Engineer: The target is a DUF1259 domain-containing protein from Bacillaceae, possibly just one domain of it: MIENMAINEESIHKTGRALCLGRVALLQKEVTEFVATIIKQGIIVSSIHNEWLCDDPNLIYVNIEDVDDPLNFAKKVRRALCK

The starting nanobody is: QVQLVESGGGSVQAGGSLRLSCAASGYTGSLALAGWFRQAPGKEREGVAALIASSGTTYYADSVKGRFTVSLDNAKNTVYLQMNSLKPEDTALYYCAALFVRRLPDGREEWSMYWGQGTQVTVSA

Analyst: Every structure and every effect on binding here is a computed prediction, with nothing measured.

Engineer: Numbering sequentially along each chain, the first step changes the binder's CDR3: W to Q at position 111 and M to L at position 113. What happens?

Analyst: It ranks lower than the starting design, which remains the parent sequence. A large aromatic ring gives way to a polar amide, and a flexible methionine to a branched leucine. Neither design can be placed reliably on the target, so contacts cannot explain the drop, and neither mutation can be blamed alone.

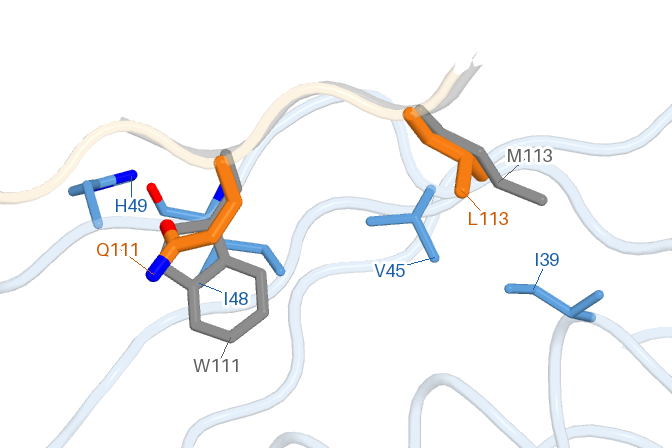
W to Q at position 111 and M to L at position 113, with the old binder laid onto the new pose, showing old side chains in gray, new ones in orange and target residues I39, V45, I48 and H49 in blue. Each close-up shows one of several predicted models, with close polar atoms joined by dashes; the text goes by what most predictions agree on, which may be fewer bonds.

Engineer: What about I to N at position 52, in CDR2, with E to A at position 110, in CDR3?

Analyst: The ranking is about the same, so neither is kept. One mutation makes a hydrophobic side chain polar and the other removes a negative charge, but where the binder sits remains uncertain.

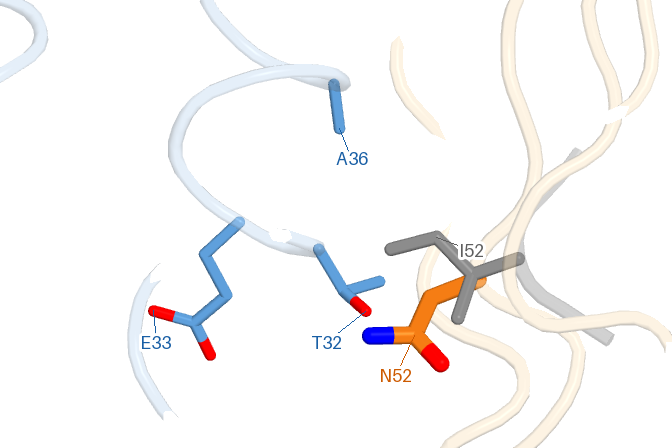
I to N at position 52, with target residues T32, E33 and A36.

Engineer: And I to Q at position 52, on its own?

Analyst: That ranks lower and is dropped. Glutamine is longer and more polar than isoleucine, but with no dependable placement before or after, I cannot tie the loss to a contact.

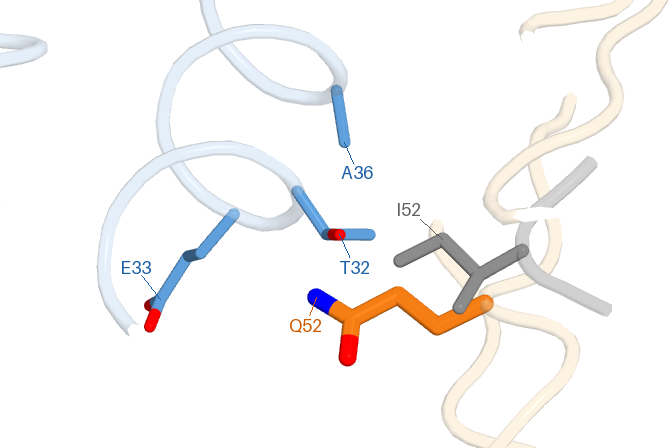
I to Q at position 52, with target residues T32, E33 and A36.

Engineer: The next step pairs two CDR3 mutations, L to F at position 99 and W to S at position 111. How does it fare?

Analyst: It ranks lower than the parent sequence, which stays. The loop gains an aromatic ring at one site and loses a larger one at the other. Neither version settles into a clear binding position, and the two effects cannot be separated.

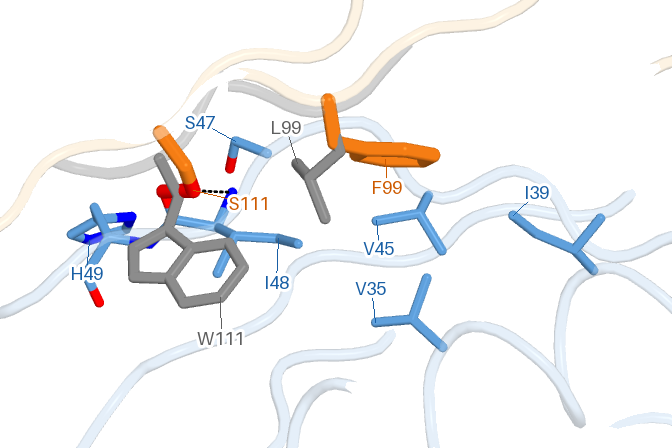
L to F at position 99 and W to S at position 111, with the old binder laid onto the new pose and target residues V35, I39, V45, S47, I48 and H49.

Engineer: What does E to D at position 110 do?

Analyst: It leaves the ranking essentially unchanged. Aspartate keeps the negative charge on a shorter side chain and rests against the target's W52, whereas E110 has no trustworthy placement. That contact brings no clear predicted benefit, so E110 stays.

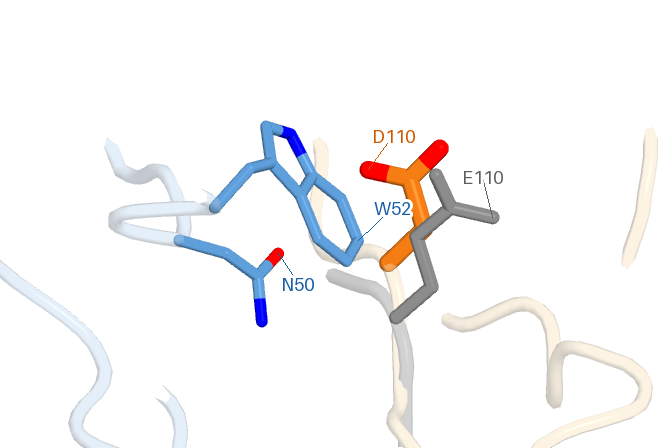
E to D at position 110, with target residues N50 and W52.

Engineer: How about reversing a charge in CDR3, with R to E at position 108?

Analyst: It ranks about level with the parent sequence and is not carried forward. The binder's position is unresolved with either charge, so this says little about which one the target prefers.

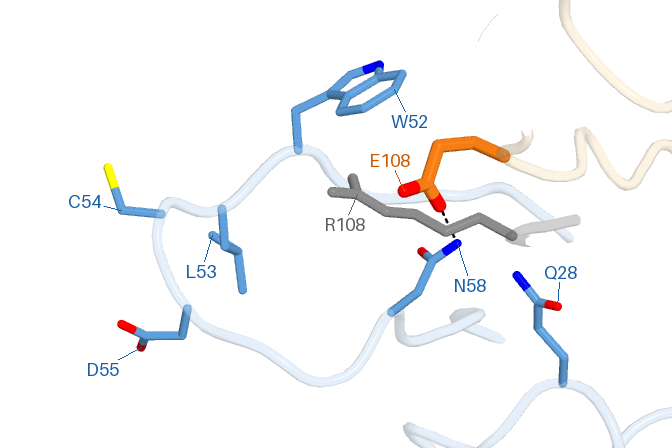
R to E at position 108, with target residues Q28, W52, L53, C54, D55 and N58.

Engineer: Back in CDR2, what comes of I to R at position 52?

Analyst: The design ranks lower, and I52 remains. A compact hydrophobic residue becomes long and positively charged, but neither complex is defined well enough to show why that hurts.

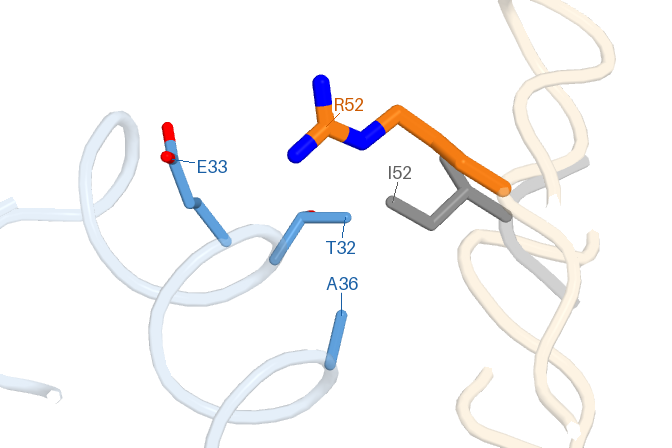
I to R at position 52, with target residues T32, E33 and A36.

Engineer: And Y to L at position 59, also in CDR2?

Analyst: This ranks higher and becomes the parent sequence. With Y59 the binder has no clear seat; now it has one, with L59 against the target's K40. Lysine has a hydrocarbon stretch beneath its charged tip, and leucine may fit there more easily than the bulkier tyrosine ring.

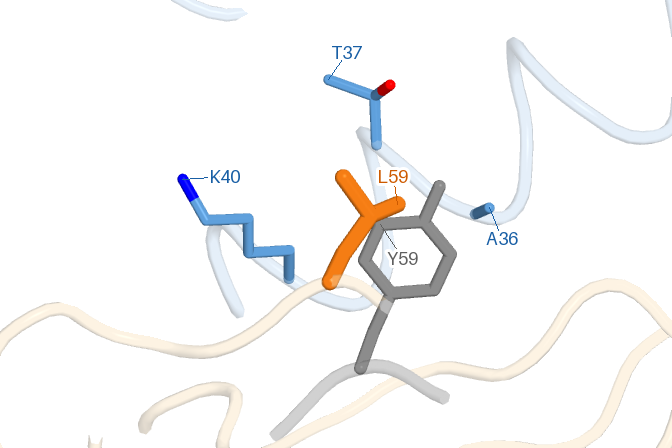
Y to L at position 59, with target residues A36, T37 and K40.

Engineer: With L59 in place, what follows from L to F at position 33, in CDR1?

Analyst: It ranks lower, so L33 is retained. In the parent sequence, L33 nestles against V35, A36 and I39 on a target helix. With phenylalanine, the placement becomes uncertain again. Both residues are hydrophobic, which suggests that the ring is too large or the wrong shape for this spot.

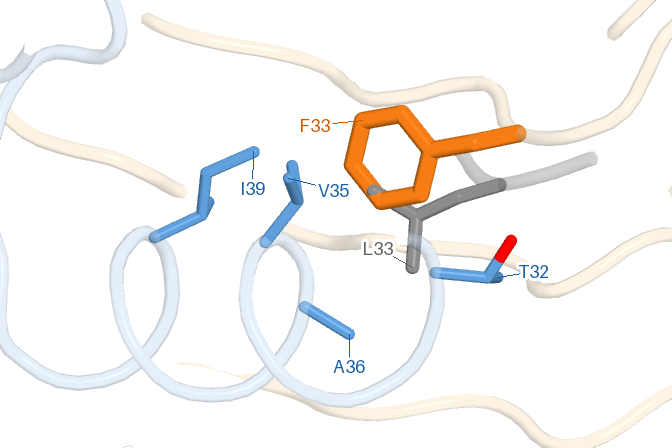
L to F at position 33, with target residues T32, V35, A36 and I39.

Engineer: What about L to D at position 33 together with L to I at position 99?

Analyst: That pair ranks far lower and is discarded. Beforehand, L33 covers the target's V35, A36 and I39, and L99 meets its V35 and I48. Afterward, no reliable arrangement remains. Burying aspartate's charge against those nonpolar residues is probably costly, but isoleucine branches closer to the backbone than leucine and could also disturb the fit.

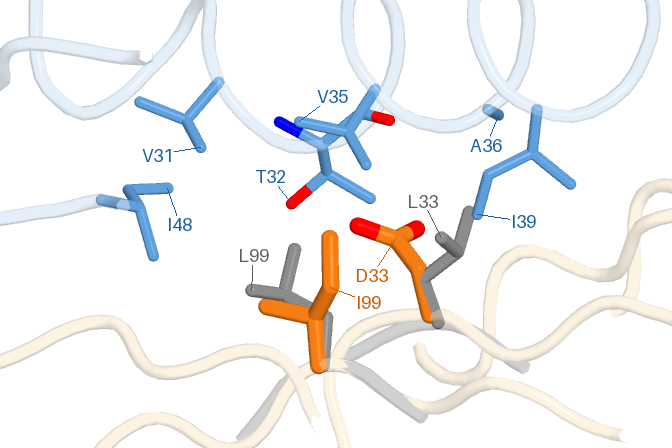
L to D at position 33 and L to I at position 99, with the variant laid onto the earlier design's pose and target residues V31, T32, V35, A36, I39 and I48.

Engineer: The next step makes E to Q at position 110 and W to F at position 111. Where does it land?

Analyst: It ranks far higher, and both mutations enter the parent sequence. Position 110 has no consistent contact with the target as either residue. F111 lies against the same hydrophobic target residues as W111 does: V31, I48 and I60. The smaller ring may fit that patch better, or losing the neighboring charge may help. The unchanged contacts do not explain the gain, so the credit belongs to the pair.

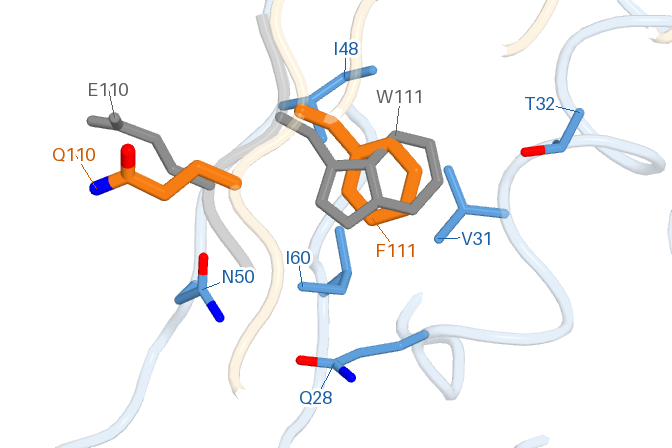
E to Q at position 110 and W to F at position 111, with target residues Q28, V31, T32, I48, N50 and I60.

Engineer: From there, what happens with L to S at position 33 and F to L at position 111?

Analyst: The result ranks far lower, leaving the parent sequence as it is. Before the change, L33 sits on the target's V35, A36 and I39, and F111 on its V31, I48 and I60. After it, the binder has no well-defined position. Serine is small and polar, and leucine lacks the flat aromatic face, so packing may suffer at both patches, in unknown shares.

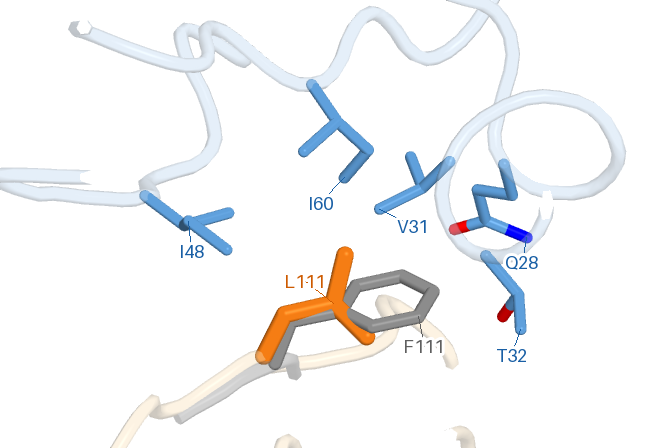
F to L at position 111, with the variant laid onto the earlier design's pose and target residues Q28, V31, T32, I48 and I60.

Engineer: And L to V at position 33, alone?

Analyst: Valine ranks higher and joins the parent sequence. Where L33 touches the target's V35, A36 and I39, V33 touches T32 and A36. Contacts also appear elsewhere: the binder's A50 reaches the target's I39, and the binder's L59 reaches the target's A36. My inference is that a shorter side chain that is still hydrophobic lets CDR2 settle against the helix. That fits the loss with bulky phenylalanine, and is consistent with the losses in the pairs containing aspartate or serine.

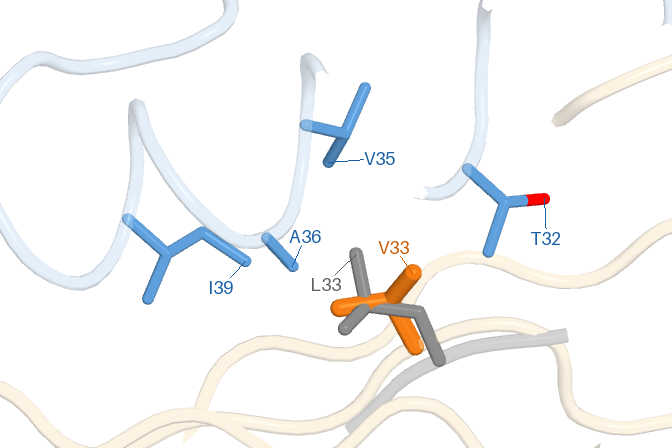
L to V at position 33, with target residues T32, V35, A36 and I39.

Engineer: What does F to S at position 111 do by itself?

Analyst: It ranks far lower, so F111 stays. Phenylalanine covers the target's V31, I48 and I60, whereas the serine variant cannot be positioned with any certainty. This step isolates position 111, and suggests that the patch needs a substantial nonpolar side chain. The earlier pairs with glutamine, serine or leucine here also rank lower, in keeping with a preference for an aromatic ring.

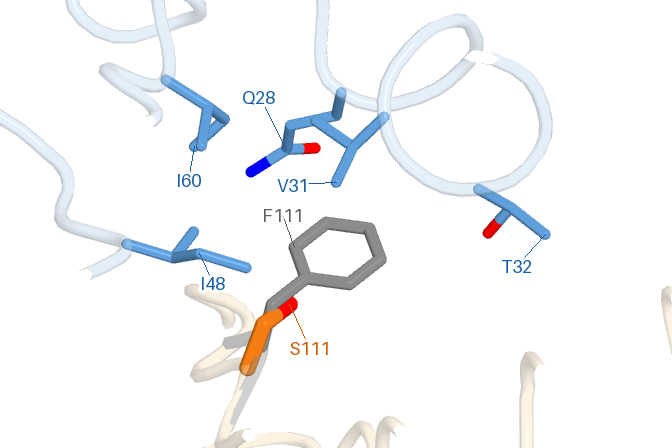
F to S at position 111, with target residues Q28, V31, T32, I48 and I60.

Engineer: How about G to R at position 107, in CDR3?

Analyst: The ranking hardly moves, and glycine is kept. G107 only grazes the target's Q28, while R107 makes a backbone hydrogen bond with it. Such a bond need not involve arginine's charged tip, which may be why the added side chain offers no clear predicted advantage.

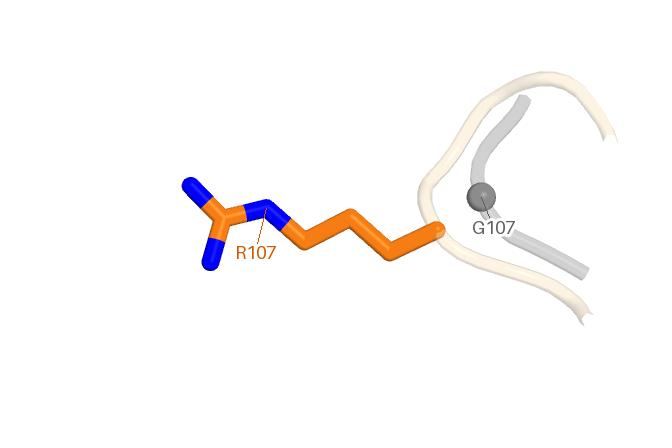
G to R at position 107, with no target residue close enough to be drawn.

Engineer: What does I to R at position 52 do in the present parent sequence?

Analyst: This time it ranks about the same, and is not adopted. I52 lies against the target's T32, E33 and A36. R52 keeps those contacts and adds a hydrogen bond to T32. Elsewhere, the binder's V33 gains contact with the target's V35, binder R108 meets target W52, and binder F111 forms a backbone hydrogen bond with target N50.

Arginine's hydrocarbon stem may stand in for isoleucine, while the cost of confining a flexible, charged side chain offsets the additions. The same mutation ranks lower in the starting design, so its effect appears to depend on the surrounding sequence.

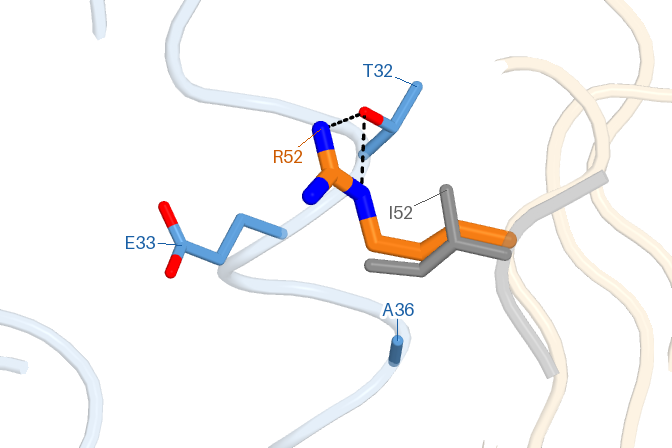
I to R at position 52, with target residues T32, E33 and A36.

Engineer: Which design is best overall?

Analyst: The one carrying L to V at position 33, Y to L at position 59, E to Q at position 110 and W to F at position 111. It ranks far higher than the start, though its predicted interface is only moderately certain. Its sequence is: QVQLVESGGGSVQAGGSLRLSCAASGYTGSLAVAGWFRQAPGKEREGVAALIASSGTTLYADSVKGRFTVSLDNAKNTVYLQMNSLKPEDTALYYCAALFVRRLPDGREQFSMYWGQGTQVTVSA

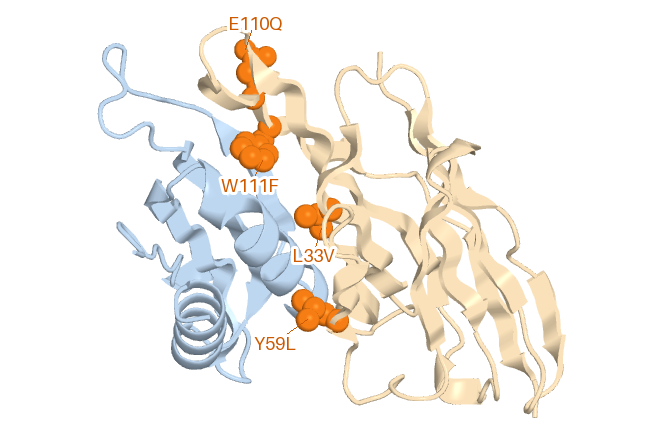
The whole final complex, with the target in pale blue, the binder in pale orange and side chains that differ from the start as orange spheres.

Engineer: So what does this target want from a binder?

Analyst: The predictions favor well-sized hydrophobic side chains along the target's helix and neighboring strands. On the binder, that means an aromatic ring at position 111, phenylalanine in the best design, against the target's V31, I48 and I60. It also means a compact valine at position 33 against the target's T32 and A36, and leucine at position 59 against its A36 and K40. At binder position 52, no replacement tried improves on isoleucine.

In the modelled complex, the binder's F37, A50, L99, M113 and W115 extend this nonpolar surface over the target's V35, I39, I44 and V45. Salt bridges join binder E44, R45 and R108 to target R17, D66 and D55, respectively, and binder E109 has a backbone hydrogen bond with target Q28. No step isolates the worth of these contacts in that complex.

The predictions argue against serine at position 111, and against a bulky ring at position 33. Polar or charged residues at 33 also look unfavorable, though that evidence comes from paired mutations. Arginine at position 52 or 107 adds a hydrogen bond without raising the ranking, so the predictions favor getting the nonpolar surfaces to fit over simply adding contacts.